User: What chemical problem does this site on a bacterial hemerythrin domain-containing protein pose for a binder?

Expert: The site is mostly helical and mixes aromatic and aliphatic side chains with polar groups. A binder has to cover greasy surface without stranding polar atoms that would otherwise bond to water. All structures and binding effects here are computed estimates, which only experiments could confirm.

User: The target sequence is: MEDPMCDHCGCREYPPIAELSADHVEILALAEQLATATRHGTPVDAAGRDRLRSLLEVHAAKEEVGLYPLLIAQMGEQADAYSHLEEEHRDIARAIDAGCFEHHAFYALQRHVEEEEEILFSSALFWFDGDTWDELEAVHRGLPSSPTDVG

The starting minibinder, our first baseline, is: SSPLERIVQKAINIIEAVLAAGKVGHEAEGQLRFARRELKQMDVDEHKDFVVKFLFKLVKGLRAISKSEGDEDALEAANMLEPVAEELEAQ

Here is the predicted structure of the unmutated complex.
Amino acid sequence: MEDPMCDHCGCREYPPIAELSADHVEILALAEQLATATRHGTPVDAAGRDRLRSLLEVHAAKEEVGLYPLLIAQMGEQADAYSHLEEEHRDIARAIDAGCFEHHAFYALQRHVEEEEEILFSSALFWFDGDTWDELEAVHRGLPSSPTDVG
Amino acid sequence: SSPLERIVQKAINIIEAVLAAGKVGHEAEGQLRFARRELKQMDVDEHKDFVVKFLFKLVKGLRAISKSEGDEDALEAANMLEPVAEELEAQ
Repeated sequence: MEDPMCDHCGCREYPPIAELSADHVEILALAEQLATATRHGTPVDAAGRDRLRSLLEVHAAKEEVGLYPLLIAQMGEQADAYSHLEEEHRDIARAIDAGCFEHHAFYALQRHVEEEEEILFSSALFWFDGDTWDELEAVHRGLPSSPTDVG
Repeated sequence: SSPLERIVQKAINIIEAVLAAGKVGHEAEGQLRFARRELKQMDVDEHKDFVVKFLFKLVKGLRAISKSEGDEDALEAANMLEPVAEELEAQ
């Protein structure tokens, strides 16, 4: 790392975190398109909405099966330490399924991503050893990258 | 301040001196800045065992960085911090 300000962006050298961060970029971009259509009262792009929903489902699984349990284990947190983030995944999914995505739902998604990027990824970079990174990578390999991919 | 808080302050002071010297590499600097922030927020009187674990993890991380990157200043930081972690553990 050559820049001390790159503690959670694309300067990460750990593939599972880079993958989650890339998911966040695409999720936010698709969610913004949905929020824009909702704000303008224009038809929702069904393909974009379906892509967002599938991407969110796989992404949430990576975090709920991998990142969150591994953080709990390494840090000694209580089992429910990240339950608010899991509930937020369900809330965001429901907003997408509702067919419109209000500005407050998009803002909530941004805050959710910000918490993960600024707090959880930083904690993983500090607490995880090589074995833990291997475990997280194995979780990601066991999940599809998209509906059309075979993992 | 409590005896445990004074020991944690020793660790914070070491971290601040190492950062101020500006000799560690980027990876070690990141670990030290994260540790400084976290240690300042921890309540060592309520969570002594966790703070001990945290300090030893920092020492281990700095040594791993030294080995992987040839960062001798990170190794020196680890060597200064380890006695503080041991002192806290002994309480």

What happens with Q31F and L58R?

Expert: Binder Gln31, in helix 2, hydrogen-bonds to the backbone of target Leu125 and rests against target Phe126, which binder Leu58 touches from helix 3. The pair is predicted to be very harmful. No reliable binding pose emerges. Phenylalanine cannot make the hydrogen bond and arginine brings charge to a greasy contact, so either could be responsible.

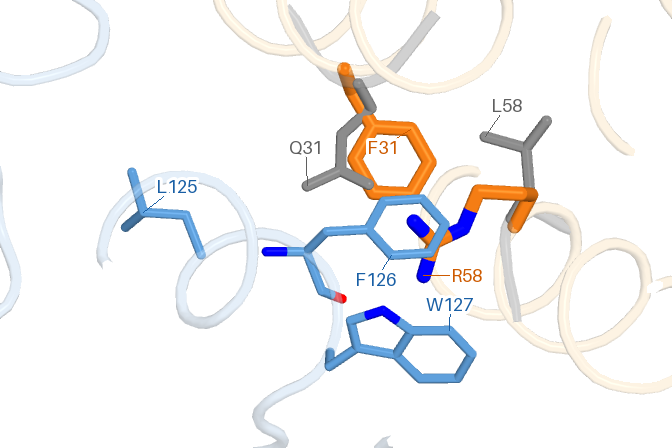
Q31F and L58R overlaid on the baseline pose near target Leu125, Phe126 and Trp127, with old side chains gray, new ones orange and target residues blue. Each close-up shows one of several predicted models, with close polar atoms joined by dashes; only those that persist from model to model count as bonds in the text.

User: What about F50K, K57I and L58G, all in helix 3?

Expert: Binder Phe50 lies against target Met75 and Trp127. Binder Lys57 touches target Phe126 and Trp127 and bonds to the Phe126 backbone, while Leu58 meets that residue's ring. This mutant scores far below the baseline. Its placement is uncertain, plausibly because it sheds both hydrophobic cover and a hydrogen-bond donor.

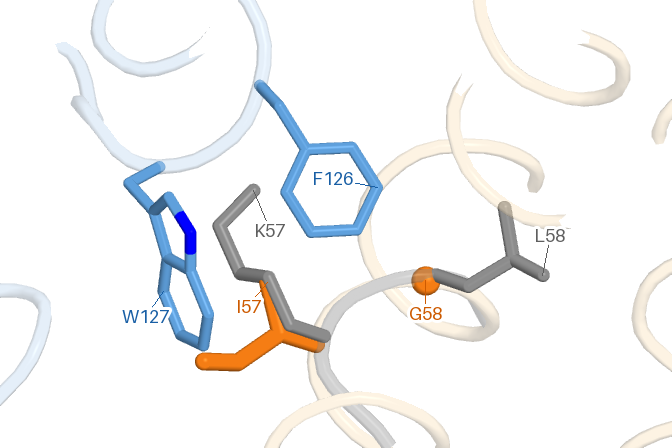
K57I and L58G overlaid on the baseline pose beside target Phe126 and Trp127.

User: And K53F with L58I?

Expert: Binder Lys53, in helix 3, bonds to the backbone of target Gln74 and leans on target Trp127; Leu58 contacts target Phe126. The calculation strongly disfavors the combination. It finds no dependable pose. Phenylalanine lacks lysine's amine, and isoleucine branches closer to the backbone than leucine, so staying hydrophobic may not preserve the fit.

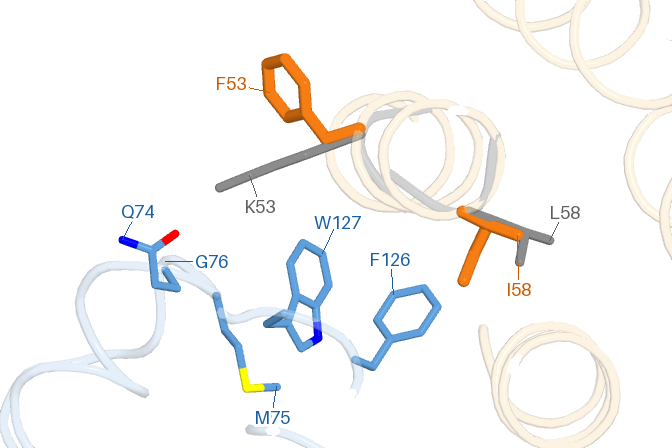
K53F and L58I overlaid on the baseline pose near target Gln74, Phe126 and Trp127.

User: How do Q31L and K53Y fare?

Expert: The original residues bond to the target backbone, Gln31 at Leu125 and Lys53 at Gln74. The predicted effect is strongly negative. The complex is too uncertain to read contacts from. Leucine has no donor, and tyrosine's rigid ring may not deliver its hydroxyl where the flexible lysine reaches.

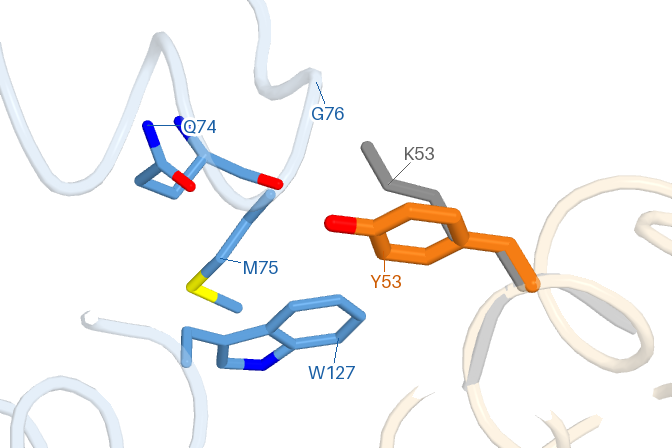
K53Y overlaid on the baseline pose near target Gln74, Met75 and Trp127.

User: What do G30R and E89K do?

Expert: Neither binder Gly30, in helix 2, nor Glu89, in helix 4, has a stable target contact. The mutant scores above the baseline and replaces it. Arg30 grazes target Cys9, Gly10, Glu13, Tyr14 and Leu125, while Lys89 has no steady partner. Added positive charge may suit this acidic target, and arginine favors a helix more than glycine does, but neither swap is tested alone.

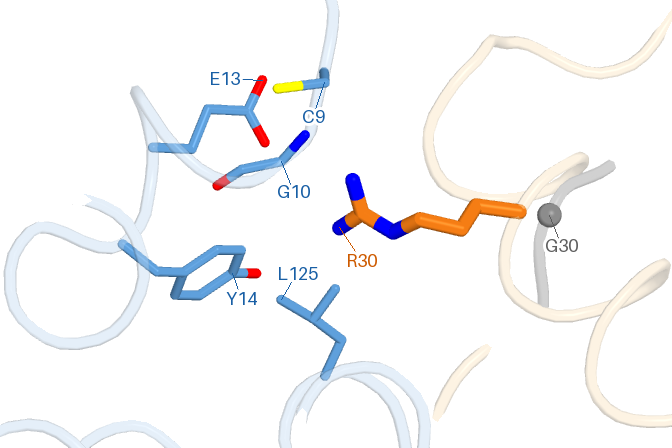
G30R beside target Cys9, Gly10, Glu13, Tyr14 and Leu125.

User: What about R37H and F54G?

Expert: Binder Arg37, in helix 2, bonds to the backbone of target Glu118. Binder Phe54, in helix 3, sits against target Phe126 and Trp127. These swaps are predicted to weaken binding greatly. No convincing pose remains. Glycine probably leaves a hole beside the two rings, and histidine has less reach than arginine.

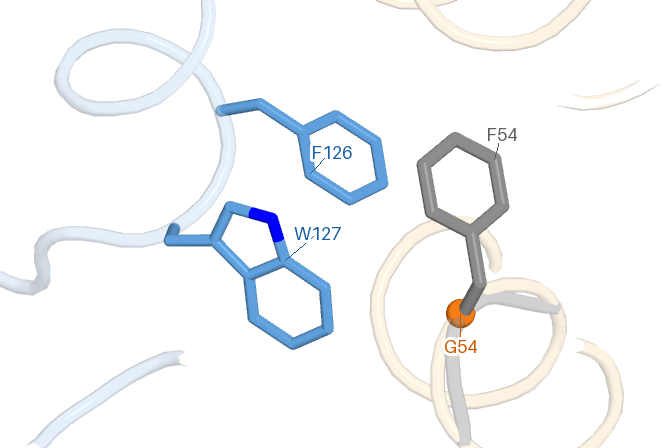
F54G overlaid on the baseline pose beside target Phe126 and Trp127.

User: And R30M together with K53F?

Expert: Binder Arg30 only brushes the target around Glu13 and Leu125, whereas Lys53 engages target Gln74 and Trp127. The result scores far below the baseline. Its pose is unreliable. Two positive charges disappear, along with the lysine's donor; that donor may matter, although position 53 never changes by itself.

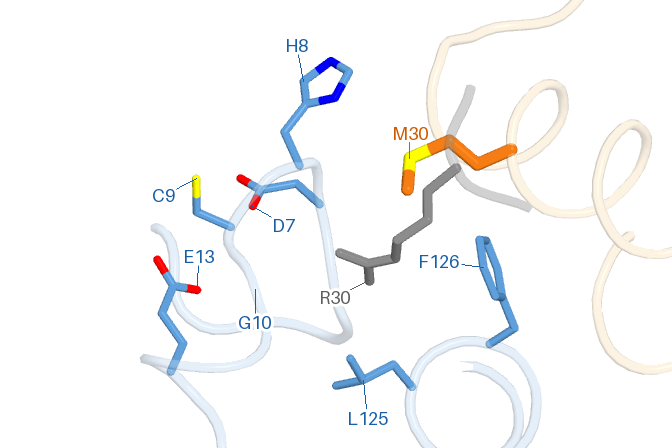
R30M near target Cys9, Gly10, Glu13 and Leu125.

User: Suppose we combine Q31L, K53I and K57V.

Expert: These binder positions bond to the target backbone at Leu125, Gln74 and Phe126, respectively, and also touch its aromatic pair. The mutant is heavily disfavored by the calculation. It has no well-defined placement. All three replacements are pure hydrocarbon, which suggests that greasiness cannot stand in for those hydrogen bonds.

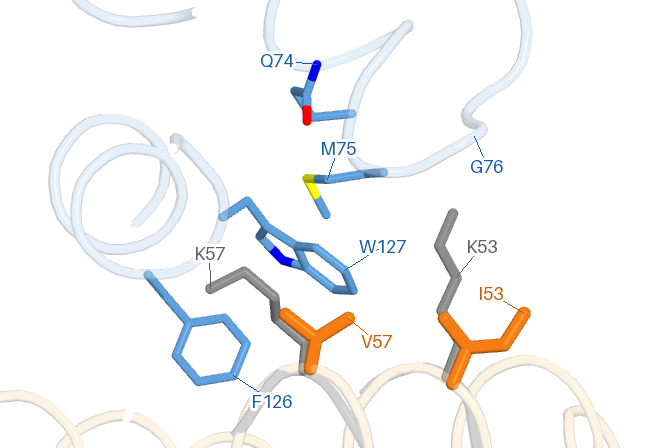
K57V and K53I overlaid on the baseline pose near target Gln74, Phe126 and Trp127.

User: What comes of E27Y and V51T?

Expert: Binder Glu27, in helix 2, bonds to target Tyr14 but sits near the like charge of target Glu13. Binder Val51, in helix 3, has no regular target contact. The pair is predicted to be helpful and becomes the baseline. Tyr27 hydrogen-bonds to Glu13, while Thr51 remains unengaged. The binder also shifts, bringing its Phe50 and loop residue His47 against target Gln78, with His47 forming a hydrogen bond. Relief of charge repulsion is a plausible cause, though Thr51 could contribute indirectly.

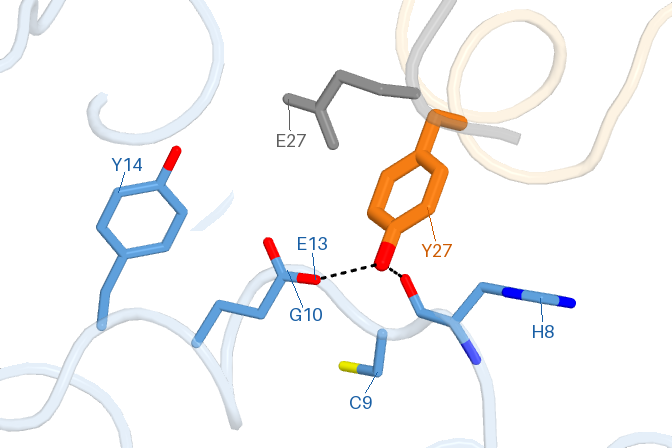
E27Y near target Glu13 and Tyr14.

User: How about R30D, F34V and K57R?

Expert: In this baseline, binder Arg30 has no persistent contact. Binder Phe34, in helix 2, covers target Ser122, Ser123 and Phe126, and Lys57 lies along target Phe126 and Trp127. The predicted effect is sharply negative. No pose can be trusted. Valine likely covers too little, aspartate may repel nearby target acids, and arginine's broad tip may fit differently from lysine's.

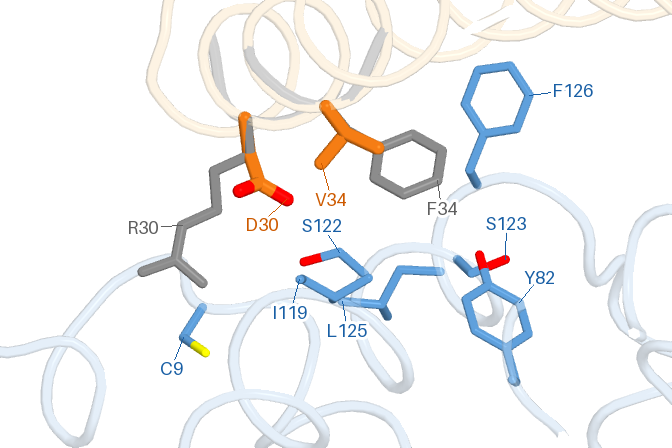
F34V and R30D overlaid on the baseline pose near target Ser122, Ser123, Leu125 and Phe126.

User: And Q31M with F50E?

Expert: Binder Gln31 bonds to target Leu125 and touches Phe126; binder Phe50 now spans target Met75, Gln78 and Trp127. The mutant is predicted to weaken binding substantially. Met31 keeps the Phe126 contact without the hydrogen bond, and Glu50 holds no steady contact. As the pose moves, binder Tyr27 meets target Tyr14, and binder Arg30 gains a salt bridge and backbone bond with target Glu117. However, His47 loses target Gln78 and Lys53 loses its bond to target Gln74. The gains apparently cannot make up for the losses.

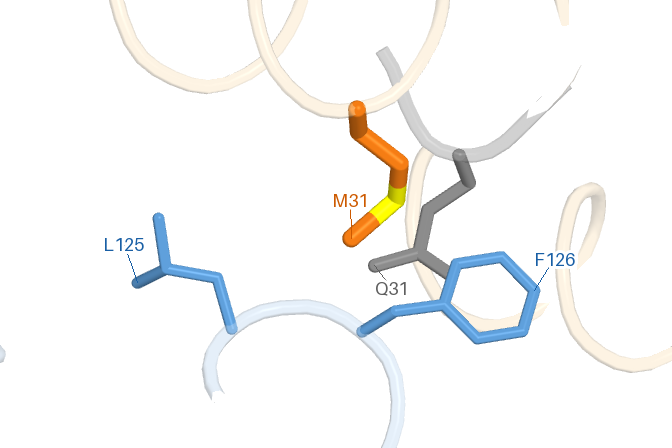
Q31M beside target Leu125 and Phe126.

User: What about R37Q and F50W?

Expert: Binder Arg37 reaches the backbone of target Glu118, and Phe50 rests on target Met75, Gln78 and Trp127. The calculation disfavors this pair by a wide margin. Gln37 has no lasting contact. Trp50 still touches Trp127 and bonds to the Met75 backbone, but the binder shifts, and neither Trp50 nor His47 holds Gln78. The larger ring may fit poorly, or glutamine may be too short.

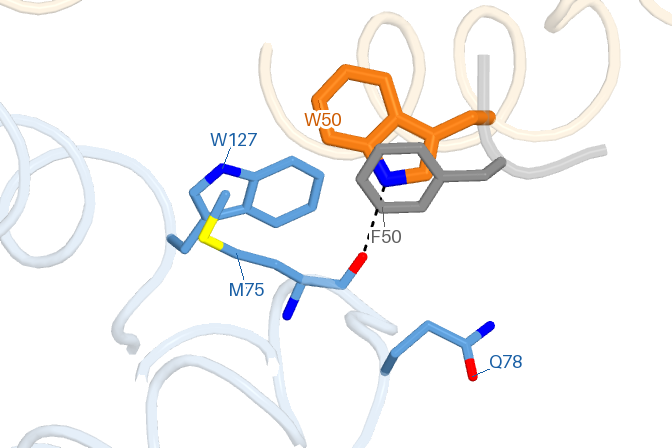
F50W among target Met75, Gln78 and Trp127.

User: What happens with Y27T and L58H?

Expert: Binder Tyr27 bonds to target Glu13, and Leu58 nestles against target Phe126. The mutant scores well below the baseline. The prediction settles on no clear pose. Threonine may not reach Glu13, while histidine puts a polar ring into a hydrophobic contact.

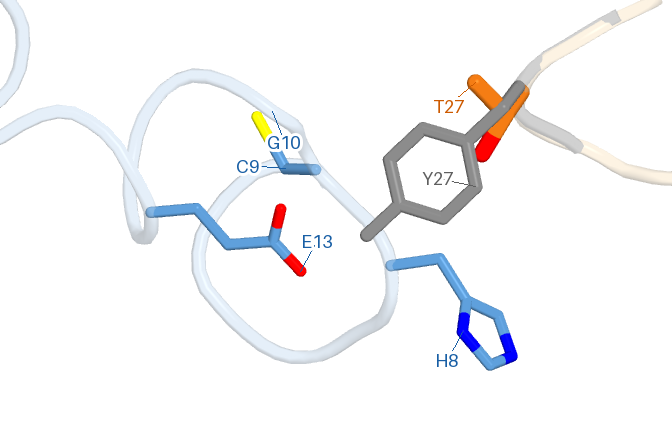
Y27T overlaid on the baseline pose near target His8, Cys9, Gly10 and Glu13.

User: And F34M, R37K and F54D?

Expert: Binder Phe34 and Phe54 both meet target Phe126, the former also covering Ser122 and Ser123, the latter Trp127. Binder Arg37 bonds to target Glu118. This set is predicted to be severely harmful. The binder has no credible placement. Burying aspartate against aromatic rings is a likely cost, though the two milder swaps may add to it.

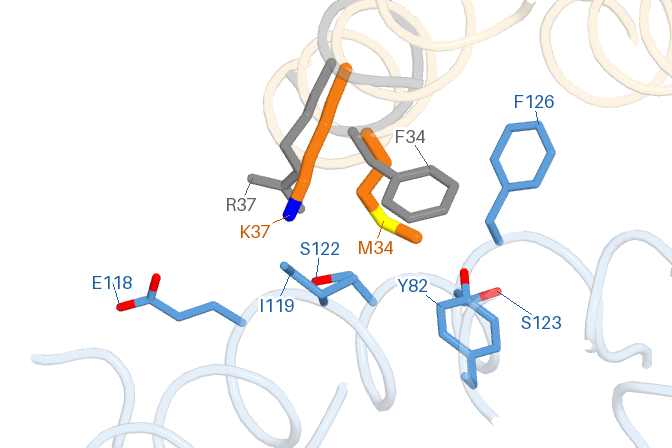
F34M and R37K overlaid on the baseline pose near target Glu118, Ser122, Ser123 and Phe126.

User: How do K23L, G61N and A90G fare?

Expert: Binder Lys23 lies in a loop, Gly61 in helix 3 and Ala90 in helix 4, none steadily touching the target. The mutant is predicted to strengthen binding and is carried forward. Asn61 hydrogen-bonds to the backbone of target Phe126, while Leu23 and Gly90 form no stable contacts. That extra bond is the most visible explanation, but its share cannot be separated.

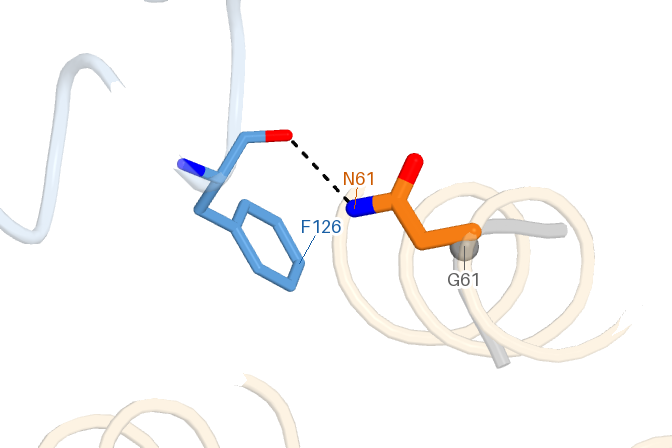
G61N beside target Phe126.

User: Which design comes out best?

Expert: That last mutant, which carries K23L, E27Y, G30R, V51T, G61N, E89K and A90G. It scores far above the start and has a confidently predicted interface.

Its sequence is: SSPLERIVQKAINIIEAVLAAGLVGHYAERQLRFARRELKQMDVDEHKDFTVKFLFKLVKNLRAISKSEGDEDALEAANMLEPVAEELKGQ

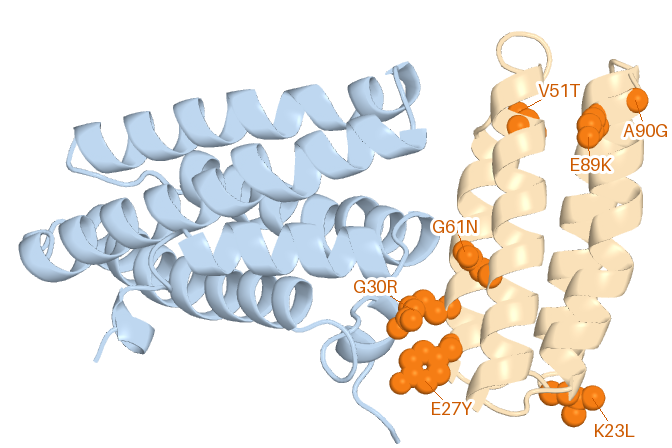
The final complex, with the target pale blue, the binder pale orange and side chains that differ from the start as orange spheres.

User: So what does this target want from a binder?

Expert: The predictions favor a hydrophobic cover for target Phe126 and Trp127, with phenylalanines at binder positions 34, 50 and 54 and leucine at 58. Around it they favor hydrogen-bond donors to the target backbone: Gln31 to Leu125, Lys53 to Gln74, and Lys57 and Asn61 to Phe126. The lysines also lay their carbon chains against the target's rings.

At the rim of the final model, binder His47 holds target Gln78, His26 touches Asp7, Arg30 touches Leu125 and Arg37 touches Ile119. Binder Tyr27 no longer shows a steady contact, so avoiding an acid near target Glu13 may matter more than its hydrogen bond.

The calculations argue against shrinking the hydrophobic cover, putting charge into it or trading the donors for greasy side chains. The predicted gains come from positions that lacked steady contacts or faced a like charge. Since every mutant combines swaps, these preferences for individual positions remain inferences.